Designing a minibinder for F-box and leucine rich repeat protein 17

A tryptophan sits in a loop just past a helix of our target, F-box and leucine rich repeat protein 17, and two helices of a 74-residue minibinder gather around it. All structures and binding outcomes here come from computation, and none has been measured.

Target: MTLRNLSSLDLRHITELDNETVMEIVKRCKNLSSLNLCLNWIINDRCVEVIAKEGQNLKELYLVSCKITDYALIAIGRYSMTIETVDVGWCKEITDQGATLIAQSSKSLRYLGLMRCDKVNEVTVEQLVQQYPHITFSTVLQDCKRTLERAYQMGWTPNMSAASS

Starting binder: PGPAERKQQRKDMLLEMMSVLRGMIAYEAISDEHKREAQALLNAIEAVDPEQVTEEQIQSFVTKLHNLYQKILQ

Co-folded model of the target and the binder:
Amino acid sequence: MTLRNLSSLDLRHITELDNETVMEIVKRCKNLSSLNLCLNWIINDRCVEVIAKEGQNLKELYLVSCKITDYALIAIGRYSMTIETVDVGWCKEITDQGATLIAQSSKSLRYLGLMRCDKVNEVTVEQLVQQYPHITFSTVLQDCKRTLERAYQMGWTPNMSAASS
Amino acid sequence: PGPAERKQQRKDMLLEMMSVLRGMIAYEAISDEHKREAQALLNAIEAVDPEQVTEEQIQSFVTKLHNLYQKILQ
């Protein structure tokens, strides 16, 4: 189903979803401003390139746990004039280069989610935060990990039997 | 650490956990189910008097935060 007035579409973890369907939705839904494709392993770099080119009003794109590489981020930075929020958490092929290039090339980007992008160095993220103060880079799970480690150091360790209550 | 210092450590840990949980709730890509779990834990921490929080209460909160963190990593 495609509605031309549709502004937000959540397609998280749709096992029957394919790249051609997503590309067609974006081409037909001219007012789409937010698209959630998280947990769809079929979604690839070419699909994201088409989303970036055709999503003329797209501001938010969520790609957590998709099978994409730096090419997807490069395409977003190159072709989208409107993108503000991109989340590529758990995309294991994203590297320092992809994160750096989208931050350099996108004039509209305000948020980049990089949780568990294991090929993106923590030092690189710190440098990006300093170089691009208009962009928020997600560190939520890093902050949580550090808080838990601090609690452990102070003698507060997880009690697995208490967690079930 | 002495009793006053340990009390301050408990208060600081409450503040740190609340800050992390607020960040999780604001993060769009965390599922609604995990956000509800984060909100429930945040509410429980906010209900505690920081001047009287016990070691057992902090231990319980840390355990719940740890478990939520592990669920989100999956």
């Amino acid at each position: 189903m495609t509605l031309r007035n549709l502004s937000s579409l959540d397609l998280r973890h749709i096992t029957e979803l394919d790249n051609e369907t997503v590309m067609e939705i974006v081409k037909r839904c001219k007012n789409l401003s937010s698209l959630n494709l998280c947990l769809n392993w079929i979604i690839n770099d070419r699909c994201v390139e088409v989303i970036a080119k055709e999503g003329q009003n797209l501001k938010e794109l969520y790609l957590v746990s998709c099978k994409i590489t730096d090419y997807a981020l490069i395409a977003i930075g190159r072709y989208s004039m409107t993108i503000e929020t991109v989340d590529v958490g758990w995309c294991k092929e994203i590297t320092d280069q992809g994160a750096t290039l989208i931050a350099q090339s996108s004039k509209s980007l305000r948020y980049l989610g990089l949780m568990r992008c294991d090929k993106v160095n923590e030092v690189t993220v710190e440098q990006l935060v300093q170089q691009y103060p208009h962009i928020t880079f997600s560190t939520v799970l890093q902050d949580c990990k550090r808080t838990l480690e601090r609690a452990y150091q102070m003698g507060w360790t997880p009690n697995m039997s208490a967690a079930s209550s | 650490p002495g009793p006053a210092e340990r009390k301050q450590q408990r208060k600081d840990m409450l503040l740190e956990m609340m800050s992390v949980l607020r960040g999780m709730i604001a993060y769009e890509a965390i599922s609604d189910e995990h956000k509800r779990e984060a909100q429930a834990l945040l509410n429980a921490i906010e209900a505690v008097d920081p001047e009287q929080v016990t070691e057992e209460q902090i231990q319980s909160f840390v355990t719940k935060l740890h478990n939520l963190y592990q669920k989100i990593l999956q």

That tryptophan is the target's Trp156. Binder helices 1 and 3 also run along the target helix bearing Cys144, Leu148 and Ala151. Each variant makes its swaps in the working design, meaning the best binder so far.

What's the binding verdict on lysine in place of Ser19, methionine in place of Ile45 and alanine in place of Ile58?

Prediction: Indifferent, with no real change. Positions 19 and 45 make no lasting target contact before or after. On helix 3, alanine still touches target Trp156, suggesting that isoleucine's extra bulk is dispensable. We keep the starting design.

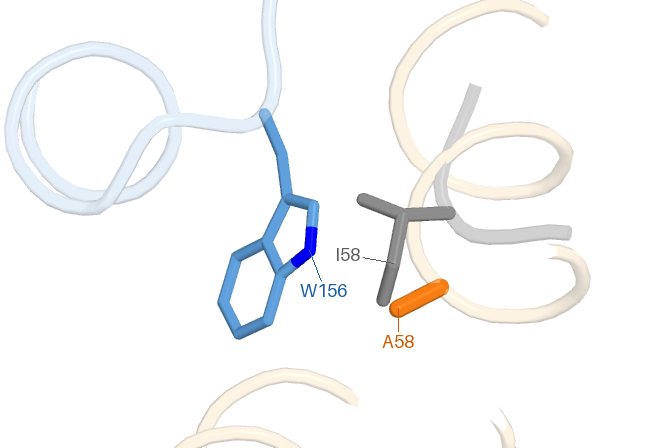
Alanine in place of Ile58 beside target Trp156, with the old side chain gray, the new one orange and target residues blue. These views use one predicted model apiece and draw its polar contacts as dashes; a bond that most other predictions lack is treated as absent in the text.

Will the target be bound less tightly with glycine in place of Met24 and leucine in place of Tyr69?

Prediction: No, more tightly. On helix 1, position 24 gives up target Cys144 and only grazes Val140. On helix 3, leucine loses target Leu141 but keeps Cys144, Lys145 and Leu148. Binder Tyr27 shifts onto target Arg116 and Val140, so the smaller side chains may let the binder settle differently. Both swaps enter the working design.

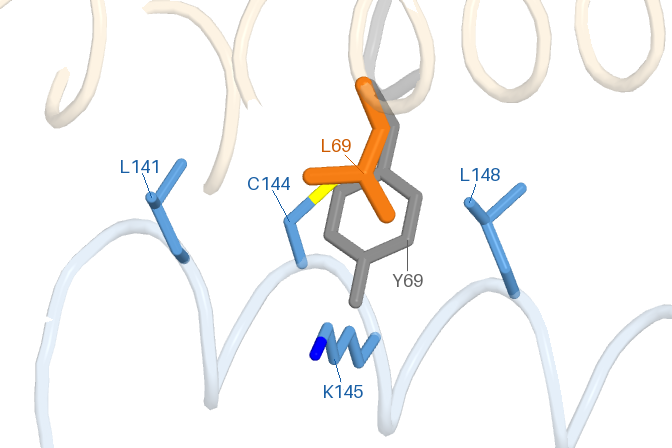
Leucine in place of Tyr69 near target Leu141, Cys144, Lys145 and Leu148, with the old binder overlaid on the new pose.

What happens to affinity with glutamate in place of Met13, asparagine in place of Tyr27 and phenylalanine in place of Thr63?

Prediction: Affinity falls sharply, and no reliable binding arrangement emerges. Met13 lay against target Arg150, Ala151 and Trp156, Tyr27 against Arg116 and Val140, and Thr63 hydrogen-bonded to the Asn159 backbone. Burying a charge beside the tryptophan could be costly, but any of the swaps may be responsible.

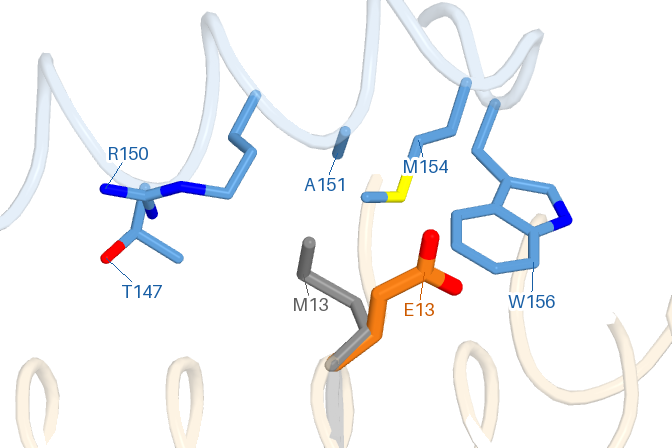
Glutamate in place of Met13, overlaid on the earlier pose near target Arg150, Ala151 and Trp156.

Might a variant with tryptophan in place of Gln9, valine in place of Tyr27 and aspartate in place of Glu55 bind more poorly?

Prediction: No, binding should be similar. Each position keeps its partners, which may explain the tie: 9 touches target Met154, 27 meets Arg116 and Val140, and the shorter acid at 55 still hydrogen-bonds to Trp156. The working design stands.

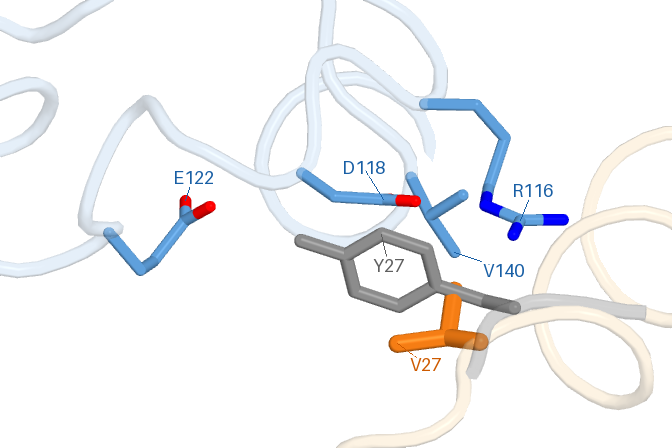
Valine in place of Tyr27 near target Arg116 and Val140.

Does it hurt binding to put glutamine in place of Ile58, tyrosine in place of Val62 and isoleucine in place of Leu65?

Prediction: Yes, badly, and the binder cannot be placed with confidence. These helix 3 residues formed a nonpolar strip against target Trp156, Ala151, Leu148 and Cys144. Tyrosine may be too large for valine's space, though its effect is not isolated.

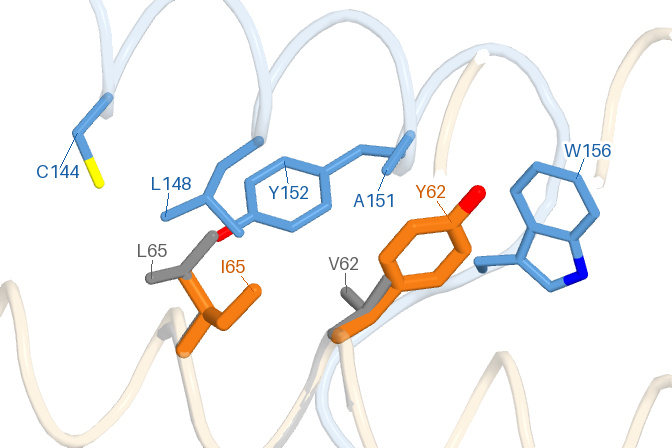
Tyrosine in place of Val62 and isoleucine in place of Leu65, overlaid on the earlier pose near target Leu148, Ala151 and Trp156.

What's the verdict on tryptophan in place of Arg6, arginine in place of Ser19 and aspartate in place of Ala26?

Prediction: Favorable, with stronger binding. Arg19 reaches from helix 1 to form a salt bridge with target Asp143. In the binder's loop, where alanine only brushed target Arg116, Asp26 makes a salt bridge and a backbone hydrogen bond. These charge pairs plausibly outweigh position 6 losing target Met154 and Trp156. All three swaps carry forward.

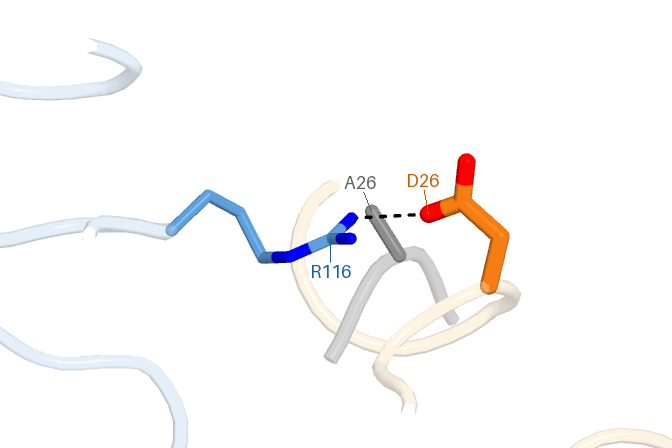
Aspartate in place of Ala26 beside target Arg116, with the old binder overlaid on the new pose.

Will the target be held less tightly with serine in place of Glu16, arginine in place of Tyr27 and isoleucine in place of Leu73?

Prediction: Yes, less tightly. Tyr27 had gained a hydrogen bond to target Glu122. Arginine loses it and brings a positive charge near target Arg116, a likely repulsion. Ser16 keeps the hydrogen bond to target Thr147, while position 73 leaves Lys145.

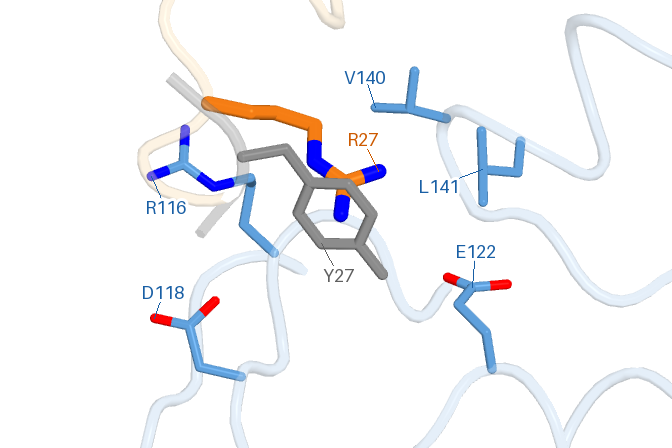
Arginine in place of Tyr27 near target Arg116, Glu122 and Val140.

What happens to affinity with methionine in place of Ile58 and phenylalanine in place of Leu65?

Prediction: Affinity falls. Methionine still meets target Trp156, and phenylalanine keeps Cys144 and Leu148 while adding Thr147. The contacts do not explain the decline, but they show that touching more of the target need not help.

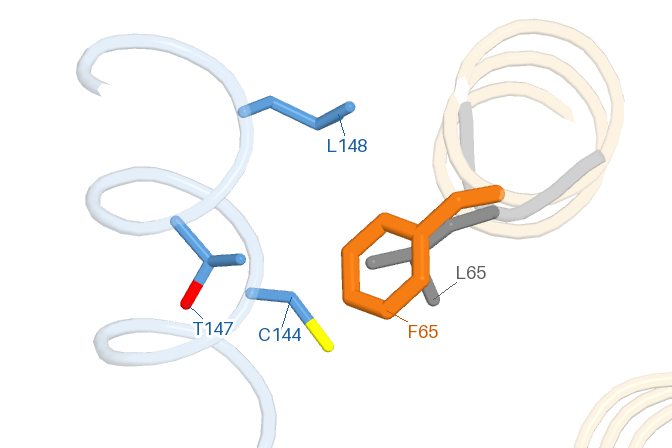
Phenylalanine in place of Leu65 near target Cys144, Thr147 and Leu148.

Might we expect poorer binding with isoleucine in place of Val62 and valine in place of Leu73?

Prediction: No, it should be similar. Isoleucine, branched next to the backbone like valine, keeps target Ala151 and Trp156 and also reaches Leu148. Position 73 lets go of target Lys145 with no evident net cost. Neither swap is kept.

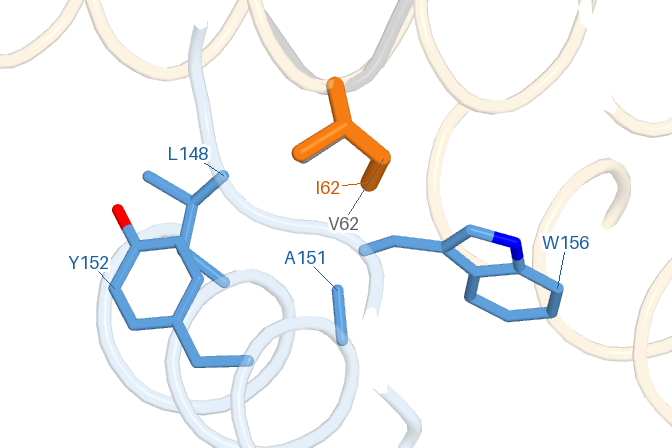
Isoleucine in place of Val62 near target Leu148, Ala151 and Trp156.

Does binding suffer with tyrosine in place of Gln9 and leucine in place of Thr63?

Prediction: No, it is essentially unchanged. Tyrosine gains target Met154, while leucine stays against Pro158 but loses the hydrogen bond to the Asn159 backbone. Either both changes matter little or they cancel. The working design stays as it is.

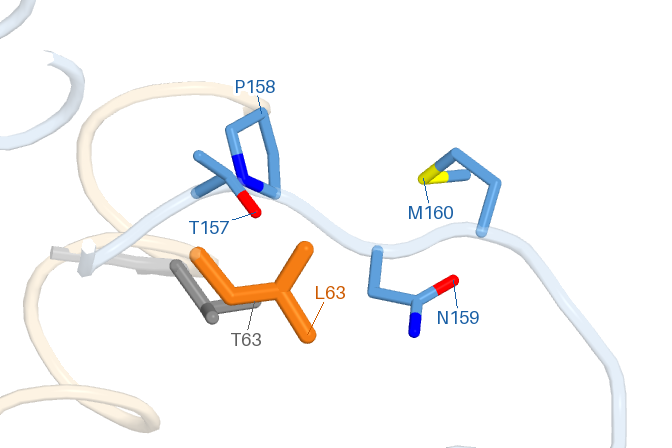
Leucine in place of Thr63 near target Pro158 and Asn159.

What's the binding verdict on phenylalanine in place of Val62 and tryptophan in place of Thr63?

Prediction: Unfavorable, with much weaker binding and no dependable model of the complex. Valine fitted against target Ala151 and Trp156, and threonine against the loop at Pro158. Neighboring aromatic side chains may crowd helix 3 off this surface.

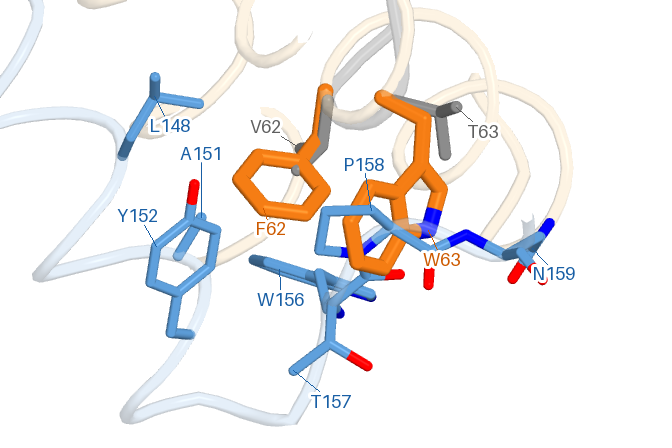
Phenylalanine in place of Val62 and tryptophan in place of Thr63, overlaid on the earlier pose near target Ala151, Trp156 and Pro158.

Will the target be bound less tightly with glutamate in place of Gly23, tryptophan in place of Gln59 and leucine in place of Val62?

Prediction: Yes, far less tightly, and the binder's placement becomes uncertain. Gly23 lay close to target Arg116 and Val140, while Gln59 touched Trp156 and hydrogen-bonded to the Thr157 backbone. Added bulk could disturb either spot. Leucine is no larger than the isoleucine tolerated at 62, so any harm there would presumably come from shape.

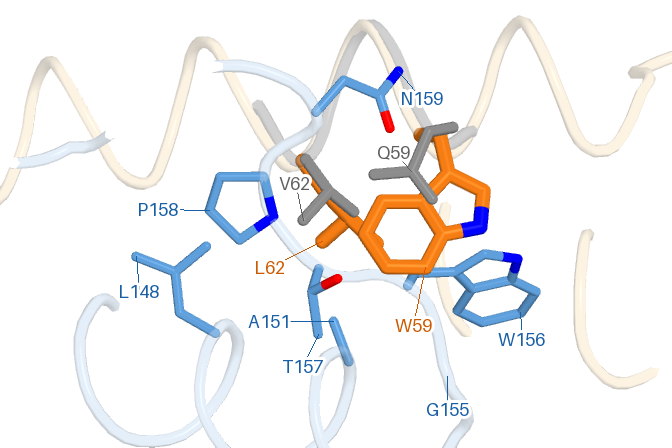
Tryptophan in place of Gln59 and leucine in place of Val62, overlaid on the earlier pose near target Ala151, Trp156 and Thr157.

What happens to affinity with leucine in place of Gln9, threonine in place of Met13 and proline in place of Glu28?

Prediction: Affinity rises greatly. Where glutamine only skimmed target Trp156, Leu9 finds a nonpolar partner in Met154. Thr13 releases target Arg150 and Ala151 but keeps Trp156, which binder Trp6 now joins. Pro28 gains target Asp118, and may help by stiffening the loop and removing a negative charge near that acid. Binder Glu16 loses its hydrogen bond to target Thr147. The three swaps share the credit and join the working design.

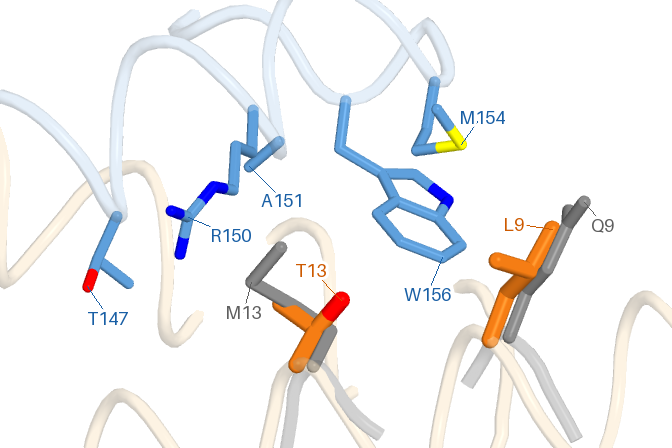
Threonine in place of Met13 and leucine in place of Gln9 near target Arg150, Met154 and Trp156.

Might a variant with aspartate in place of Glu55, tyrosine in place of Leu65 and serine in place of Leu69 bind more poorly?

Prediction: Yes, much poorer binding is expected. Serine scarcely reaches target Cys144 and Leu148, and tyrosine brings a bulky ring and a hydroxyl to the same patch, probably spoiling a nonpolar fit. Position 55 also loses its hydrogen bond to target Trp156, and binder Asp26 its salt bridge.

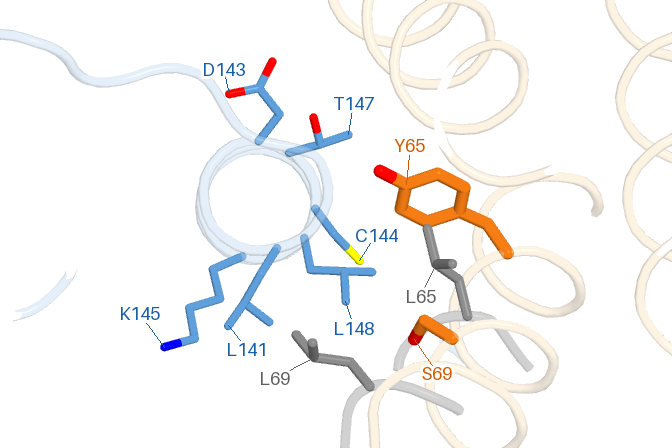
Tyrosine in place of Leu65 and serine in place of Leu69 near target Cys144 and Leu148.

Does it hurt binding to put proline in place of Leu9 and glutamate in place of Arg10?

Prediction: Yes, severely. The binder sits differently, with these positions leaving target Met154 and Trp156 for the area of Leu141. Proline may disrupt helix 1, and glutamate cannot offer an aromatic ring the long, positive side chain that arginine does.

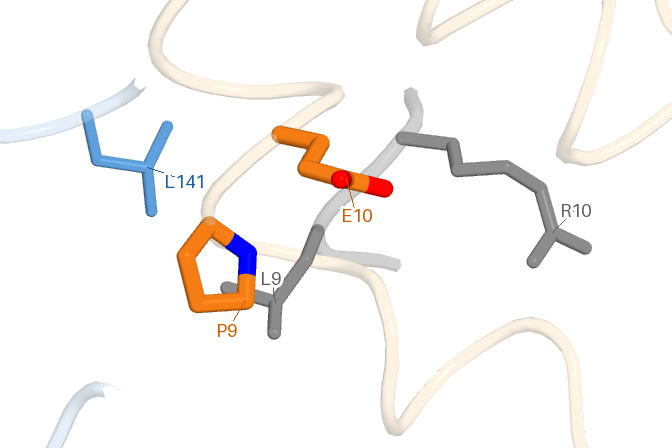
Proline in place of Leu9 and glutamate in place of Arg10 near target Leu141, with the old binder overlaid on the new pose.

What's the verdict on glutamine in place of both Gly24 and Asp26, with tryptophan in place of Ile58?

Prediction: Unfavorable, with far weaker binding and no trustworthy placement. Neutral glutamine cannot keep the salt bridge from position 26 to target Arg116. The other swaps add bulk beside target Val140 and Trp156, so lost charge and crowding may both contribute.

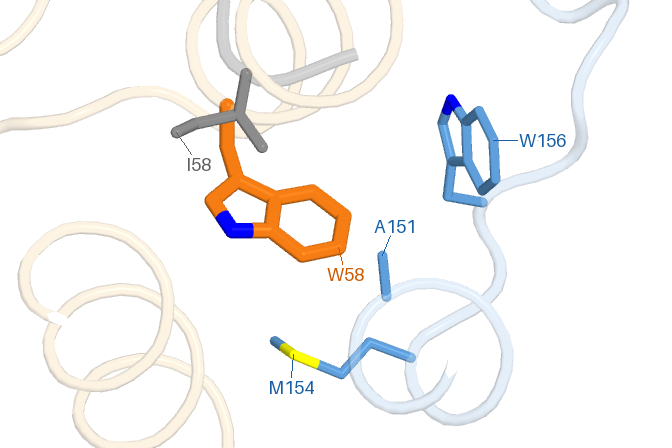
Tryptophan in place of Ile58 near target Ala151, Met154 and Trp156.

Will the target be held less tightly with glutamine in place of Leu9, alanine in place of Asp26 and tyrosine in place of Leu69?

Prediction: Yes, much less tightly, with no convincing complex. The outgoing residues engaged target Met154, Arg116 and the patch around Cys144. All three replacements were accommodated in the starting binder, which suggests that their effects depend on the surrounding sequence.

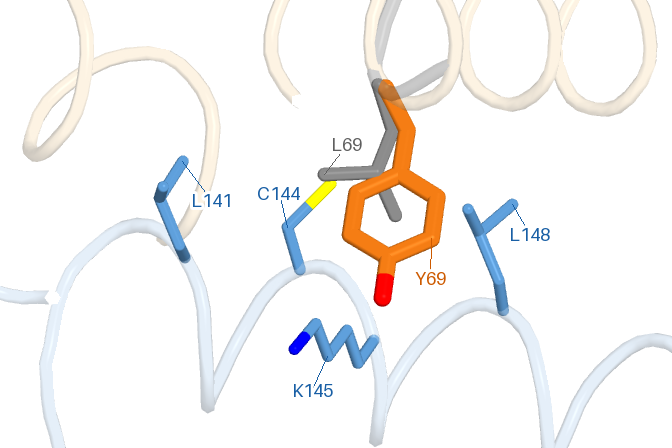
Tyrosine in place of Leu69, overlaid on the earlier pose near target Cys144, Lys145 and Leu148.

What happens to affinity with lysine in place of Arg19, histidine in place of Pro28 and glutamine in place of Thr63?

Prediction: Affinity falls. Lysine keeps the charge but loses the salt bridge to target Asp143, perhaps for lack of arginine's reach. His28 still meets target Asp118, but binder Gly23 loses a backbone hydrogen bond to target Arg116. A new bond from Gln63 to the target's Asn159 backbone apparently cannot compensate.

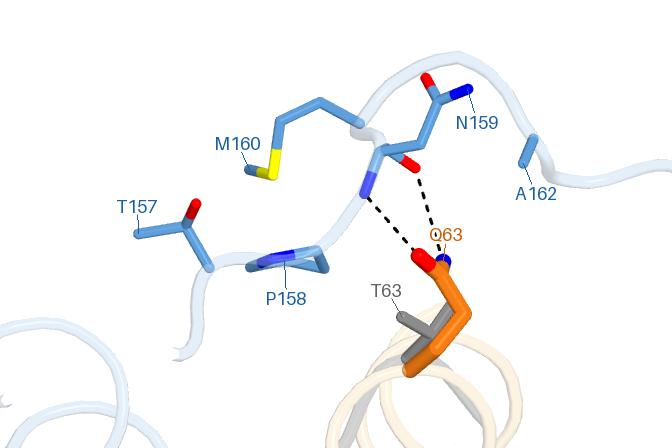
Glutamine in place of Thr63 near target Pro158 and Asn159.

The best design overall carries Trp6, Leu9, Thr13, Arg19, Gly24, Asp26, Pro28 and Leu69. It is predicted to bind far better than the start, with a confidently modelled interface.

Final binder: PGPAEWKQLRKDTLLEMMRVLRGGIDYPAISDEHKREAQALLNAIEAVDPEQVTEEQIQSFVTKLHNLLQKILQ

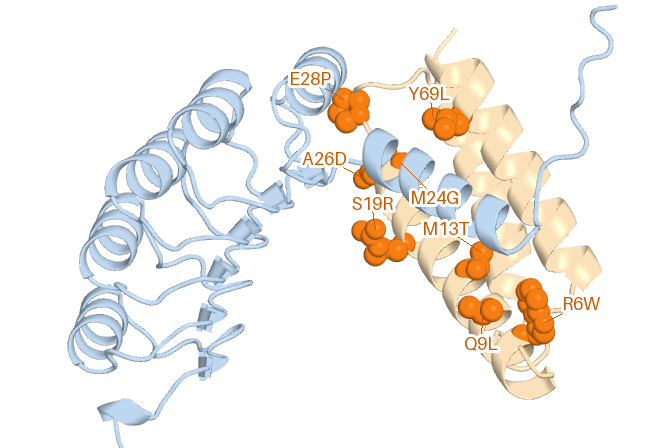
The final complex, with the target pale blue, the binder pale orange and side chains that differ from the start as orange spheres.

What does this target want? The predictions favor enclosing its Trp156 with binder Trp6, Arg10 and Thr13 from helix 1 and Glu55, Ile58, Gln59 and Val62 from helix 3, with Leu9 against target Met154. They favor valine or isoleucine at 62, leucines at 65 and 69 over target Cys144 and Leu148, and glycines at 23 and 24. At the charged end, they pair binder Arg19 with target Asp143 and binder Asp26 with target Arg116, while Tyr27 and Pro28 rest against the target alongside.

The predictions disfavor aromatic rings at 62 or 65, serine or tyrosine at 69, positive charge at 27, proline at 9 and acids at 10 or 13. Because every swap came with others, treat each preference as an inference.